Substitutions in a nanobody directed at peptidase inhibitor I78

Target, peptidase inhibitor I78 from Erythrobacteraceae (possibly a single domain): MRIPILTSLALPLAACAGNAEPAETPADRMRQLTGGMCDADAVQNYLGRQANDEIGEEIVEKSGATILRWGPPYSNWTMDYRSNRVNVRYDAAMTITEITCG

Starting nanobody (both chains are numbered sequentially): QVQLVESGGGLVQAGGSLRLSCAASGRTDDINAMGWFRQAPGKEREFVAAIGWLTGSTYYADSVKGRFTISRDNAKNTVYLQMNSLKPEDTAVYYCAASLARASIRSPEEVDYWGQGTQVTVSS

Computed backbone of the complex, before any changes:
Amino acid sequence: MRIPILTSLALPLAACAGNAEPAETPADRMRQLTGGMCDADAVQNYLGRQANDEIGEEIVEKSGATILRWGPPYSNWTMDYRSNRVNVRYDAAMTITEITCG
Amino acid sequence: QVQLVESGGGLVQAGGSLRLSCAASGRTDDINAMGWFRQAPGKEREFVAAIGWLTGSTYYADSVKGRFTISRDNAKNTVYLQMNSLKPEDTAVYYCAASLARASIRSPEEVDYWGQGTQVTVSS
Repeated sequence: MRIPILTSLALPLAACAGNAEPAETPADRMRQLTGGMCDADAVQNYLGRQANDEIGEEIVEKSGATILRWGPPYSNWTMDYRSNRVNVRYDAAMTITEITCG
Repeated sequence: QVQLVESGGGLVQAGGSLRLSCAASGRTDDINAMGWFRQAPGKEREFVAAIGWLTGSTYYADSVKGRFTISRDNAKNTVYLQMNSLKPEDTAVYYCAASLARASIRSPEEVDYWGQGTQVTVSS
């Protein structure tokens, strides 16, 4: 039947109203797109900033990484590679000097 | 690959104090924060406190601010929760939590490793 019942199919509008998706941050969208893979190019603007817990959190969010590894001065990391890890080196003055993925 | 072991739970009278400890072992190199969550019967697991690895930033749920203090011994990979002025509403299983990325662990989804939990019971 063609007519008016078809237009009452606007009823699905009401059914869908209860399925509003939660607000999505830019970082959440990046994780969905990359599967948690690190993008170090997105966070090079943090070079020269002071290393602290809050800046580390920003770097994780913007790089899409799910692991953060700090590199203190004169330390060496393991040679393993992890595509979801962002590595952040800092010097003795706590200044960020290098940001890489791996 | 990270194991968290809590201790220090028990029964205490309202107004009393208790100190929880959580030791991390295994592959602890990548830990960026440790903290505590709690779960009362019939409720969702809720954030209590967290401490960041690099500079020791602390974060507290509003319900415990001023009464609970989180601290850390970096050499032992151990986090402590000093709980003062305890109330019956603080009764819960307390879970140690660790994150490999986030210092401000606020929700269970940000936790990478959990402990087994320790019961805290505050009697009237």

All structures and effects described here come from computational prediction, with no binding measured.

1. Owing to Leu54Ile + Leu100Arg + Arg102Met, the complex is predicted to weaken greatly. In the starting nanobody, which is the first working design, CDR2 Leu54 nestles among target Ala51, Asn52, Trp70, Tyr90 and Met94. In CDR3, Leu100 rests on target Ile67 and Arg102 forms a salt bridge with target Glu61. The variant cannot be placed reliably, and the loss cannot be assigned to one substitution.

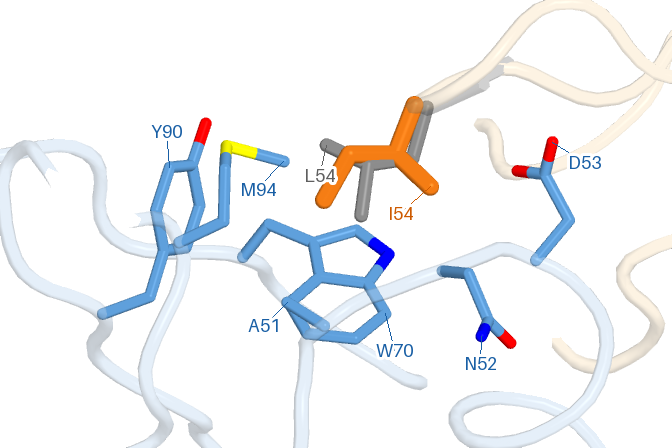
Leu54Ile beside target Trp70, Tyr90 and Met94, with the old side chain gray, the new one orange and target residues blue. These views use one predicted model apiece and draw its polar contacts as dashes; a bond that most other predictions lack is treated as absent in the text.

2. The sequence containing Leu54Ile alone is predicted to bind far more loosely. Again no dependable binding geometry emerges. Isoleucine is about as hydrophobic as leucine but branches nearer the backbone, so it may fit the Trp70, Tyr90 and Met94 pocket badly or disturb the main-chain hydrogen bond to target Asp53.

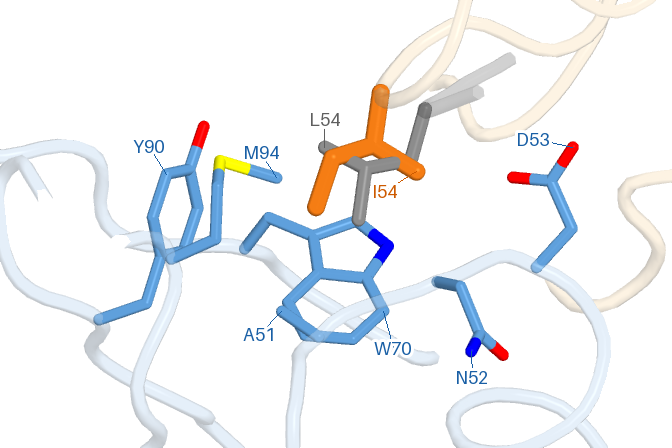
Leu54Ile with target Ala51, Asp53, Trp70, Tyr90 and Met94.

3. Predicted binding by the Thr55His variant trails that of the working design. Thr55 of CDR2 hydrogen-bonds to target Asp53 through both main chain and side chain. Histidine still touches target Asn52 and gains a bond to the Ala51 backbone, but gives up every bond to Asp53, suggesting that its ring crowds the loop away from the aspartate.

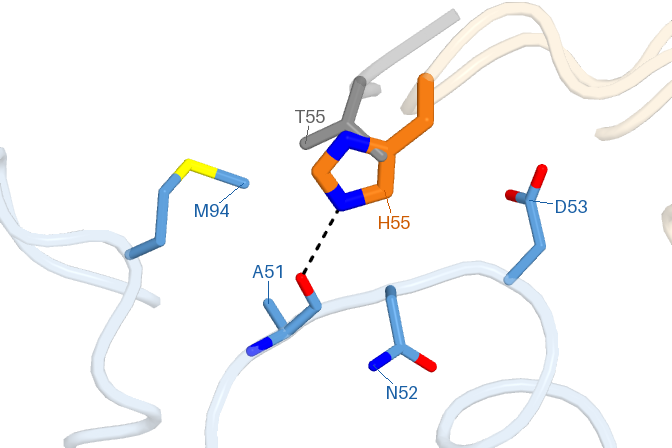
Thr55His with target Ala51, Asn52 and Asp53.

4. Carrying Gly52Arg + Arg102Val, the nanobody is probably a weaker binder than the working design. Arg52 forms a salt bridge with target Asp53, which the glycine only grazed. Val102, however, holds no lasting contact where arginine reached target Glu57 and Glu61, and binder Ser104 loses its hydrogen bond to Glu57. The new ion pair apparently does not offset these losses.

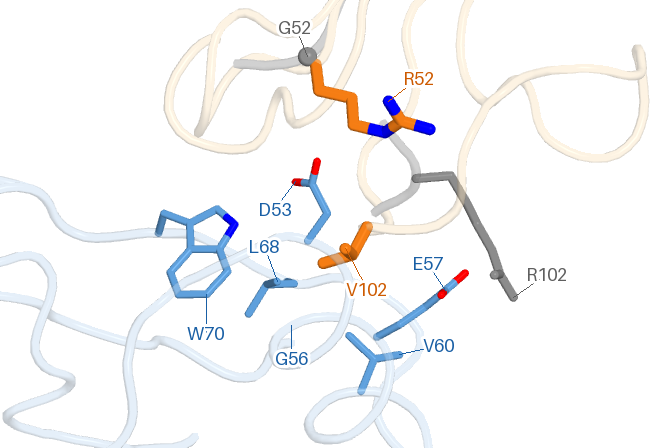
Gly52Arg and Arg102Val with target Asp53, Glu57 and Val60, the old binder laid onto the new pose.

5. In the Gly56Ser variant, predicted recognition of the target improves, and this becomes the working design. Either residue at this CDR2 position makes a main-chain hydrogen bond to target Asp53, so the contacts do not explain the gain. Serine may restrain the loop in a suitable shape.

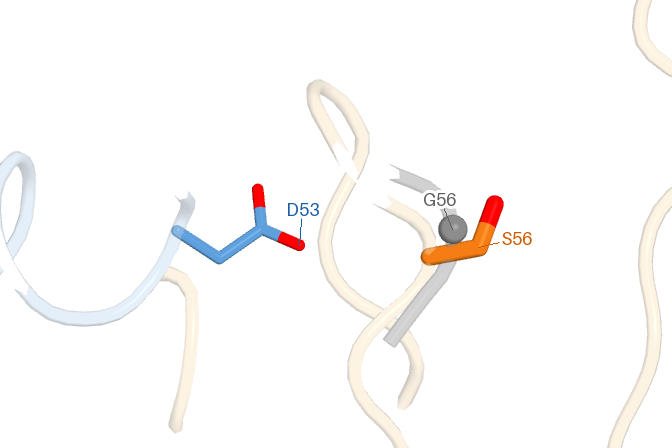
Gly56Ser with target Asp53.

6. With Thr55Gly + Ser57Val + Leu100Gln, the modelled complex weakens. Gly55 and Val57 keep their main-chain bonds to target Asp53, but the hydroxyl bonds of threonine and serine disappear. Valine also leans on target Glu54, while Gln100 preserves the leucine's contacts with target Ile67 and Leu68. The nanobody shifts, and CDR1 Asn32 loses its bond to the Leu68 backbone.

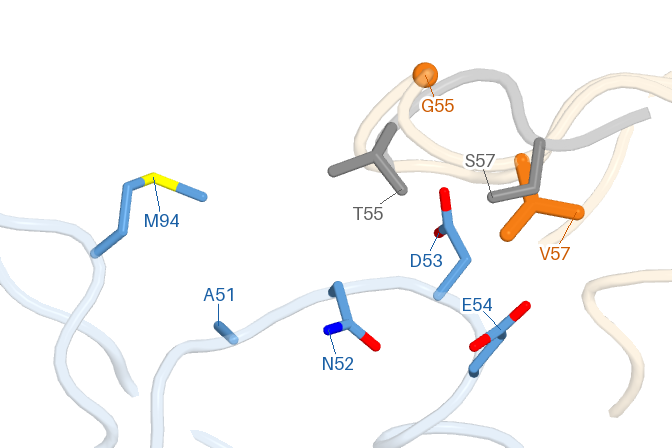
Thr55Gly and Ser57Val with target Asn52, Asp53 and Glu54.

7. The sequence containing Leu54Phe + Ser57Val + Arg102Leu is expected to bind much more loosely. Phe54 retains all of the leucine's pocket partners, and position 102 makes only glancing contact before and after. Val57, however, loses target Asp53, and the unchanged binder Thr55 also surrenders bonds to it. Disruption around the aspartate is the likeliest cause.

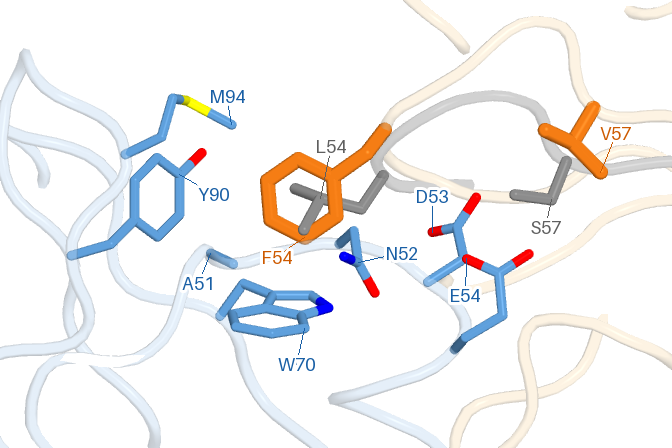
Leu54Phe and Ser57Val with target Asp53, Glu54, Trp70 and Tyr90.

8. Computed binding by the Asp30His + Thr55Glu + Tyr59Arg variant falls short of the working design's. In a shifted pose, CDR1 His30 meets target Arg82 and hydrogen-bonds to Arg85, improving on the aspartate's marginal contacts. Glu55 keeps only the main-chain bond to target Asp53 and brings a like charge near it, which is plausibly unfavorable. Arg59 does not replace the tyrosine's hydrogen bond to target Glu54.

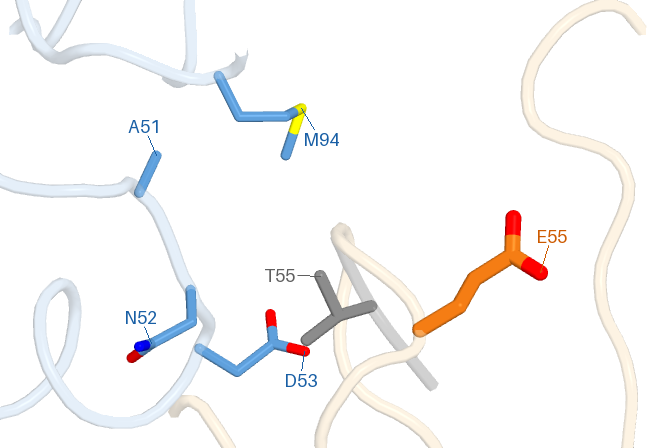
Thr55Glu with target Ala51, Asn52 and Asp53.

9. Carrying Leu54Phe + Arg102Leu, the nanobody is predicted to be a weaker binder. Phe54 occupies the pocket, but binder residues 53 and 54 both lose their main-chain bonds to target Asp53. Leu102 settles against target Glu57, which the arginine only brushed. The decline is smaller than in variant 7, pointing to Ser57Val as an added burden there.

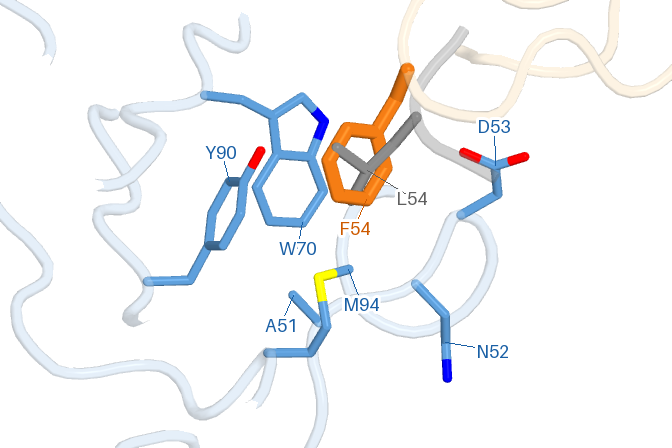
Leu54Phe with target Asp53, Trp70, Tyr90 and Met94.

10. In the Ser57Val variant, predicted recognition is far poorer than in the working design. Ser57 bonds to target Asp53 through its main chain and hydroxyl, whereas valine makes no persistent contact. Binder Trp53 and Leu54 lose their bonds to Asp53 too. In this version of the loop, with Thr55 present, valine seems to unseat the whole segment.

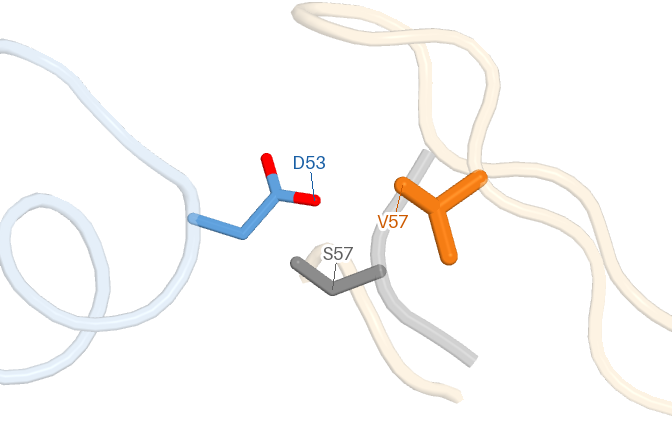
Ser57Val with target Asp53.

11. Owing to Arg102Leu, the complex is expected to weaken. Leucine lies against target Glu57 but removes a positive charge that lay loosely near Glu57 and Glu61. The pose moves, breaking bonds from binder Asn32 to target Leu68 and from binder Trp53 and Leu54 to target Asp53. The cost here appears to lie in this displacement.

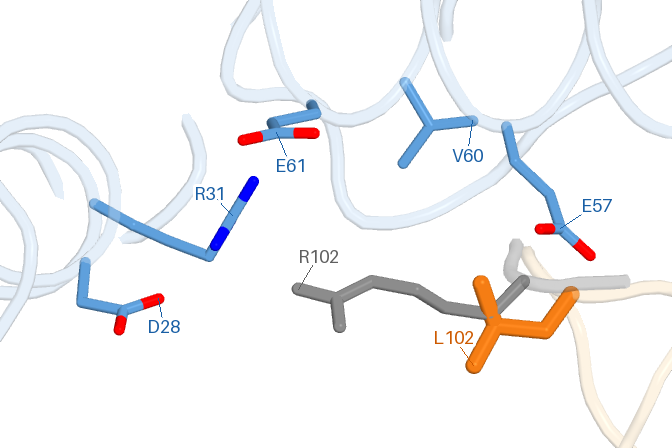
Arg102Leu with target Glu57, Val60 and Glu61.

12. The sequence containing Trp53Gly + Ser56Gly + Leu100Ile is predicted to bind more loosely. Gly53 loses the tryptophan's main-chain bond to target Asp53, and Ser56Gly undoes the earlier favorable substitution. Ile100 leaves target Ile67, and as the nanobody shifts, the backbone pairing with target Leu68 passes to binder Ala101. Any of the three could contribute.

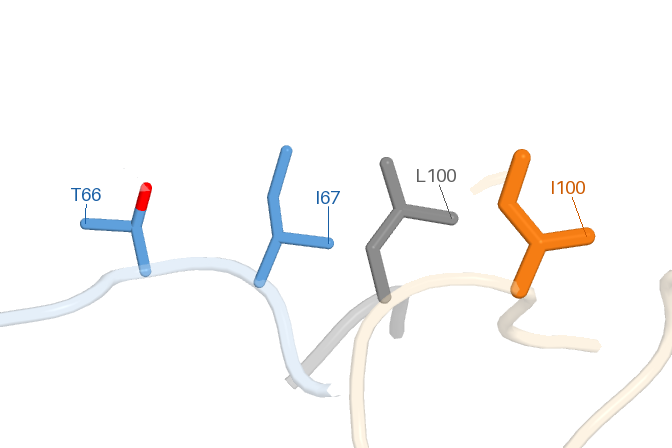
Leu100Ile with target Thr66 and Ile67.

13. Predicted binding by the Ser57Ile + Leu100Tyr + Arg102Gly variant falls far behind that of the working design. No credible complex is obtained, so the contacts offer no explanation. Isoleucine replaces a hydroxyl bonded to target Asp53 with a branched hydrocarbon, as in variant 10, but the bulky tyrosine near target Ile67 and the flexible glycine may also matter.

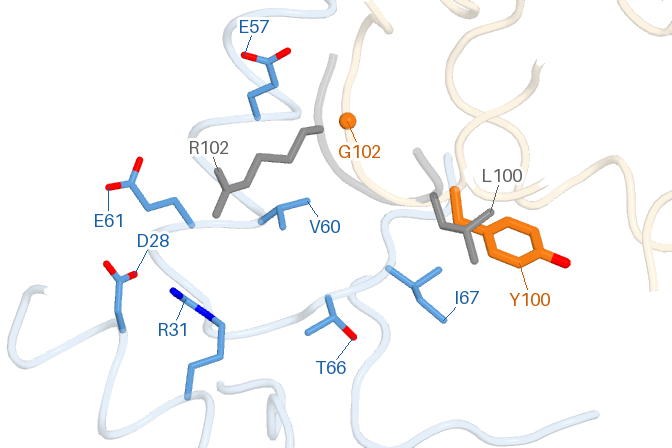
Leu100Tyr and Arg102Gly with target Glu57, Glu61, Thr66 and Ile67.

14. Carrying Tyr59Asn, the nanobody is probably a weaker binder. Tyr59 of CDR2 hydrogen-bonds to target Glu54, which the shorter asparagine presumably cannot reach. Binder Trp53 and Leu54 also release target Asp53, so the tyrosine may help steady the loop.

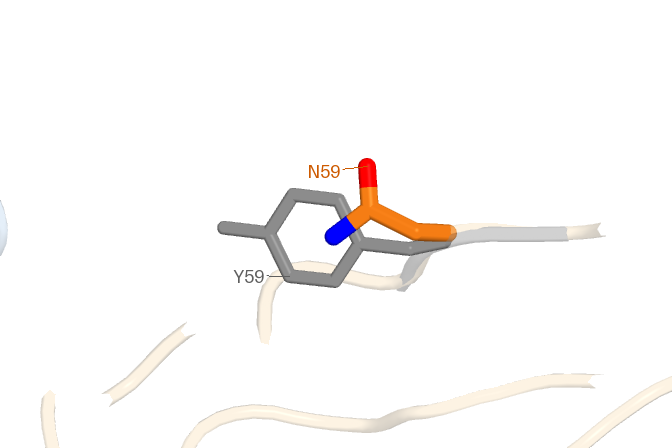
Tyr59Asn, with the old binder laid onto the new pose and no target residue close enough to draw.

15. In the Leu100Gln variant, predicted recognition is about equal to that of the working design, which is retained. Glutamine keeps both the contact with target Ile67 and the backbone pairing with Leu68. This strand-side position apparently does not need a fully hydrophobic side chain.

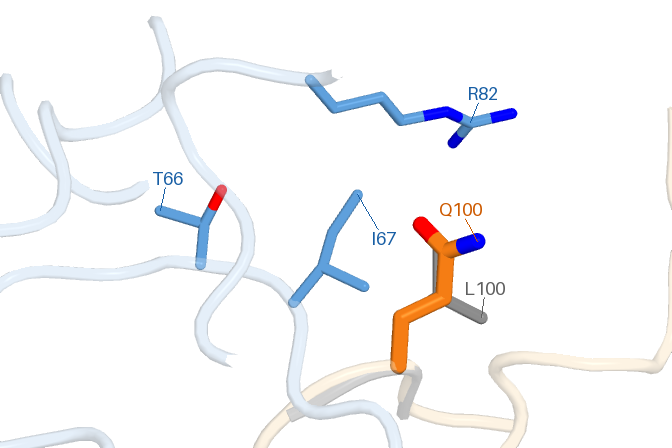
Leu100Gln with target Thr66, Ile67 and Arg82.

16. Owing to Leu54Phe + Thr55Gly + Ser57Val, the modelled complex strengthens, and all three enter the working design. Phe54 fills the pocket and also touches target Asp53. Two hydroxyls are lost, yet all three positions keep main-chain bonds to Asp53, and Val57 lies against Asp53 and Glu54. In CDR1, Arg27 gains a salt bridge to target Asp80, and Asp29 meets target Arg69 and Trp77. Val57 stays engaged here and in variant 6, both with Gly55, so glycine may give the loop the freedom to accommodate it. The gain belongs to the combination.

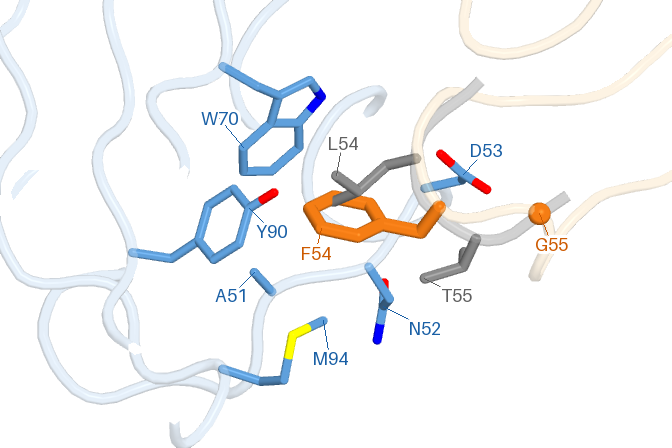
Leu54Phe and Thr55Gly with target Asp53, Trp70, Tyr90 and Met94.

17. The sequence containing Leu100Gln, now with the remodelled CDR2, is predicted to bind with essentially unchanged tightness. Glutamine again reproduces the leucine's contacts with target Ile67 and Leu68 and adds none. It is not carried forward.

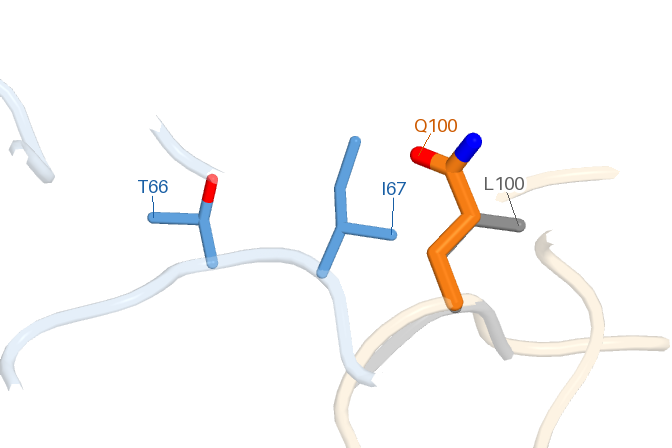
Leu100Gln with target Thr66 and Ile67.

18. Computed binding by the Glu109Asp variant resembles that of the working design, which stays in place. Neither acid at this CDR3 position contacts the target consistently, which probably explains why shortening it matters little.

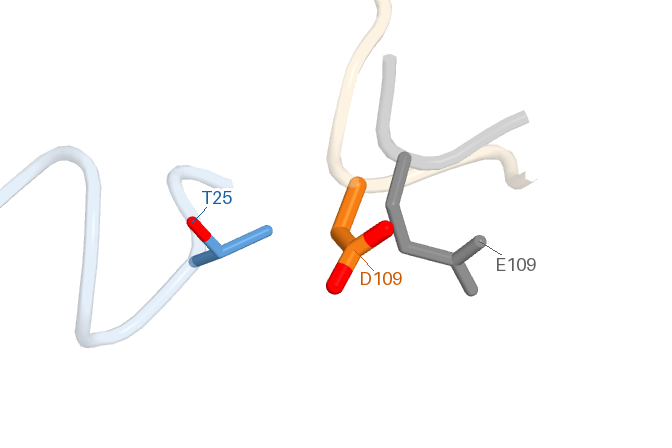
Glu109Asp with target Thr25.

19. Carrying Leu100Gln + Arg102Leu, the nanobody is predicted to be a much stronger binder, and both substitutions are kept. Leu102 trades a salt bridge with target Glu57 for close contact with the same residue. Gln100 retains Ile67 and Leu68 and now hydrogen-bonds to target Arg82, which leucine's side chain cannot do. Binder Asp29 gains a salt bridge to target Arg69 and a bond to Thr78, and binder Asn32 recovers the Leu68 backbone. Since Leu100Gln alone is neutral, Leu102 may allow a seating that lets glutamine and CDR1 engage, although it is not tested alone with this CDR2.

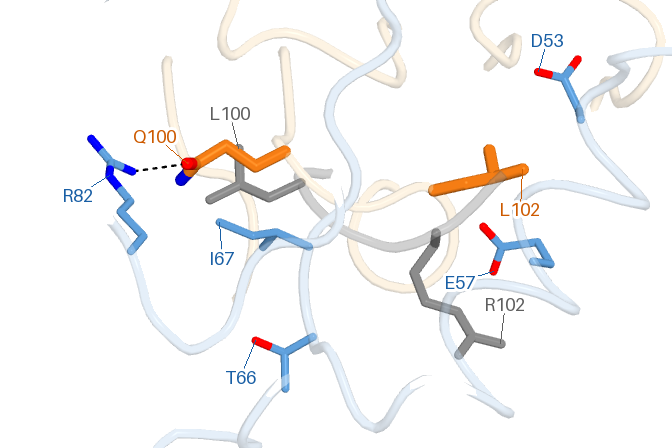
Leu100Gln and Arg102Leu with target Asp53, Glu57, Ile67 and Arg82.

Variant 19 is the best design overall, with a confidently modelled interface and predicted binding far above that of the starting nanobody. It carries Leu54Phe + Thr55Gly + Gly56Ser + Ser57Val + Leu100Gln + Arg102Leu.

Final sequence: QVQLVESGGGLVQAGGSLRLSCAASGRTDDINAMGWFRQAPGKEREFVAAIGWFGSVTYYADSVKGRFTISRDNAKNTVYLQMNSLKPEDTAVYYCAASQALASIRSPEEVDYWGQGTQVTVSS

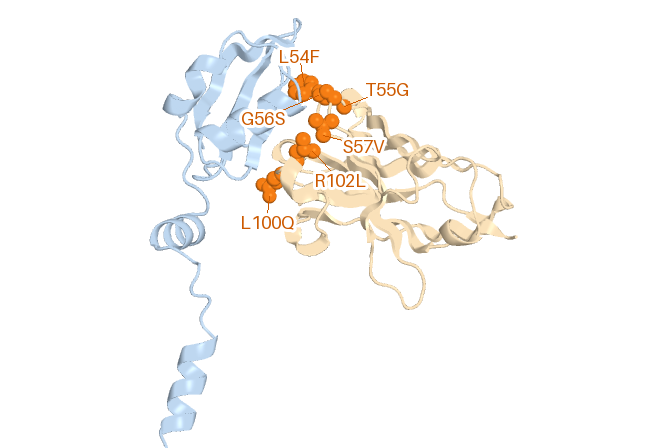
The whole final complex, with the target pale blue, the binder pale orange and side chains that differ from the start as orange spheres.

The predictions favor a CDR2 that surrounds target Asp53 with main-chain hydrogen bonds from binder residues 53 to 57. Position 54 suits leucine or, alongside Gly55 and Val57, phenylalanine in the pocket lined by target Trp70, Tyr90 and Met94. Position 55 is best kept small, position 56 prefers serine to glycine, and Trp53 and Tyr59 are worth retaining. In CDR3, the favored pair is Gln100, which lies along target Ile67 and Leu68 and reaches Arg82, with Leu102 against target Glu57. CDR1 supplies complementary charges, with Arg27 facing target Asp80, Asp29 facing Arg69, and Asp30 facing Arg82 and Arg85.

The predictions disfavor isoleucine at 54, histidine and possibly glutamate at 55, a branched hydrophobic residue at 57 while Thr55 remains, and removal of Arg102 with the earlier CDR2 loops. Several substitutions in the final design are neutral or unfavorable singly, so they are best judged together with their neighbors.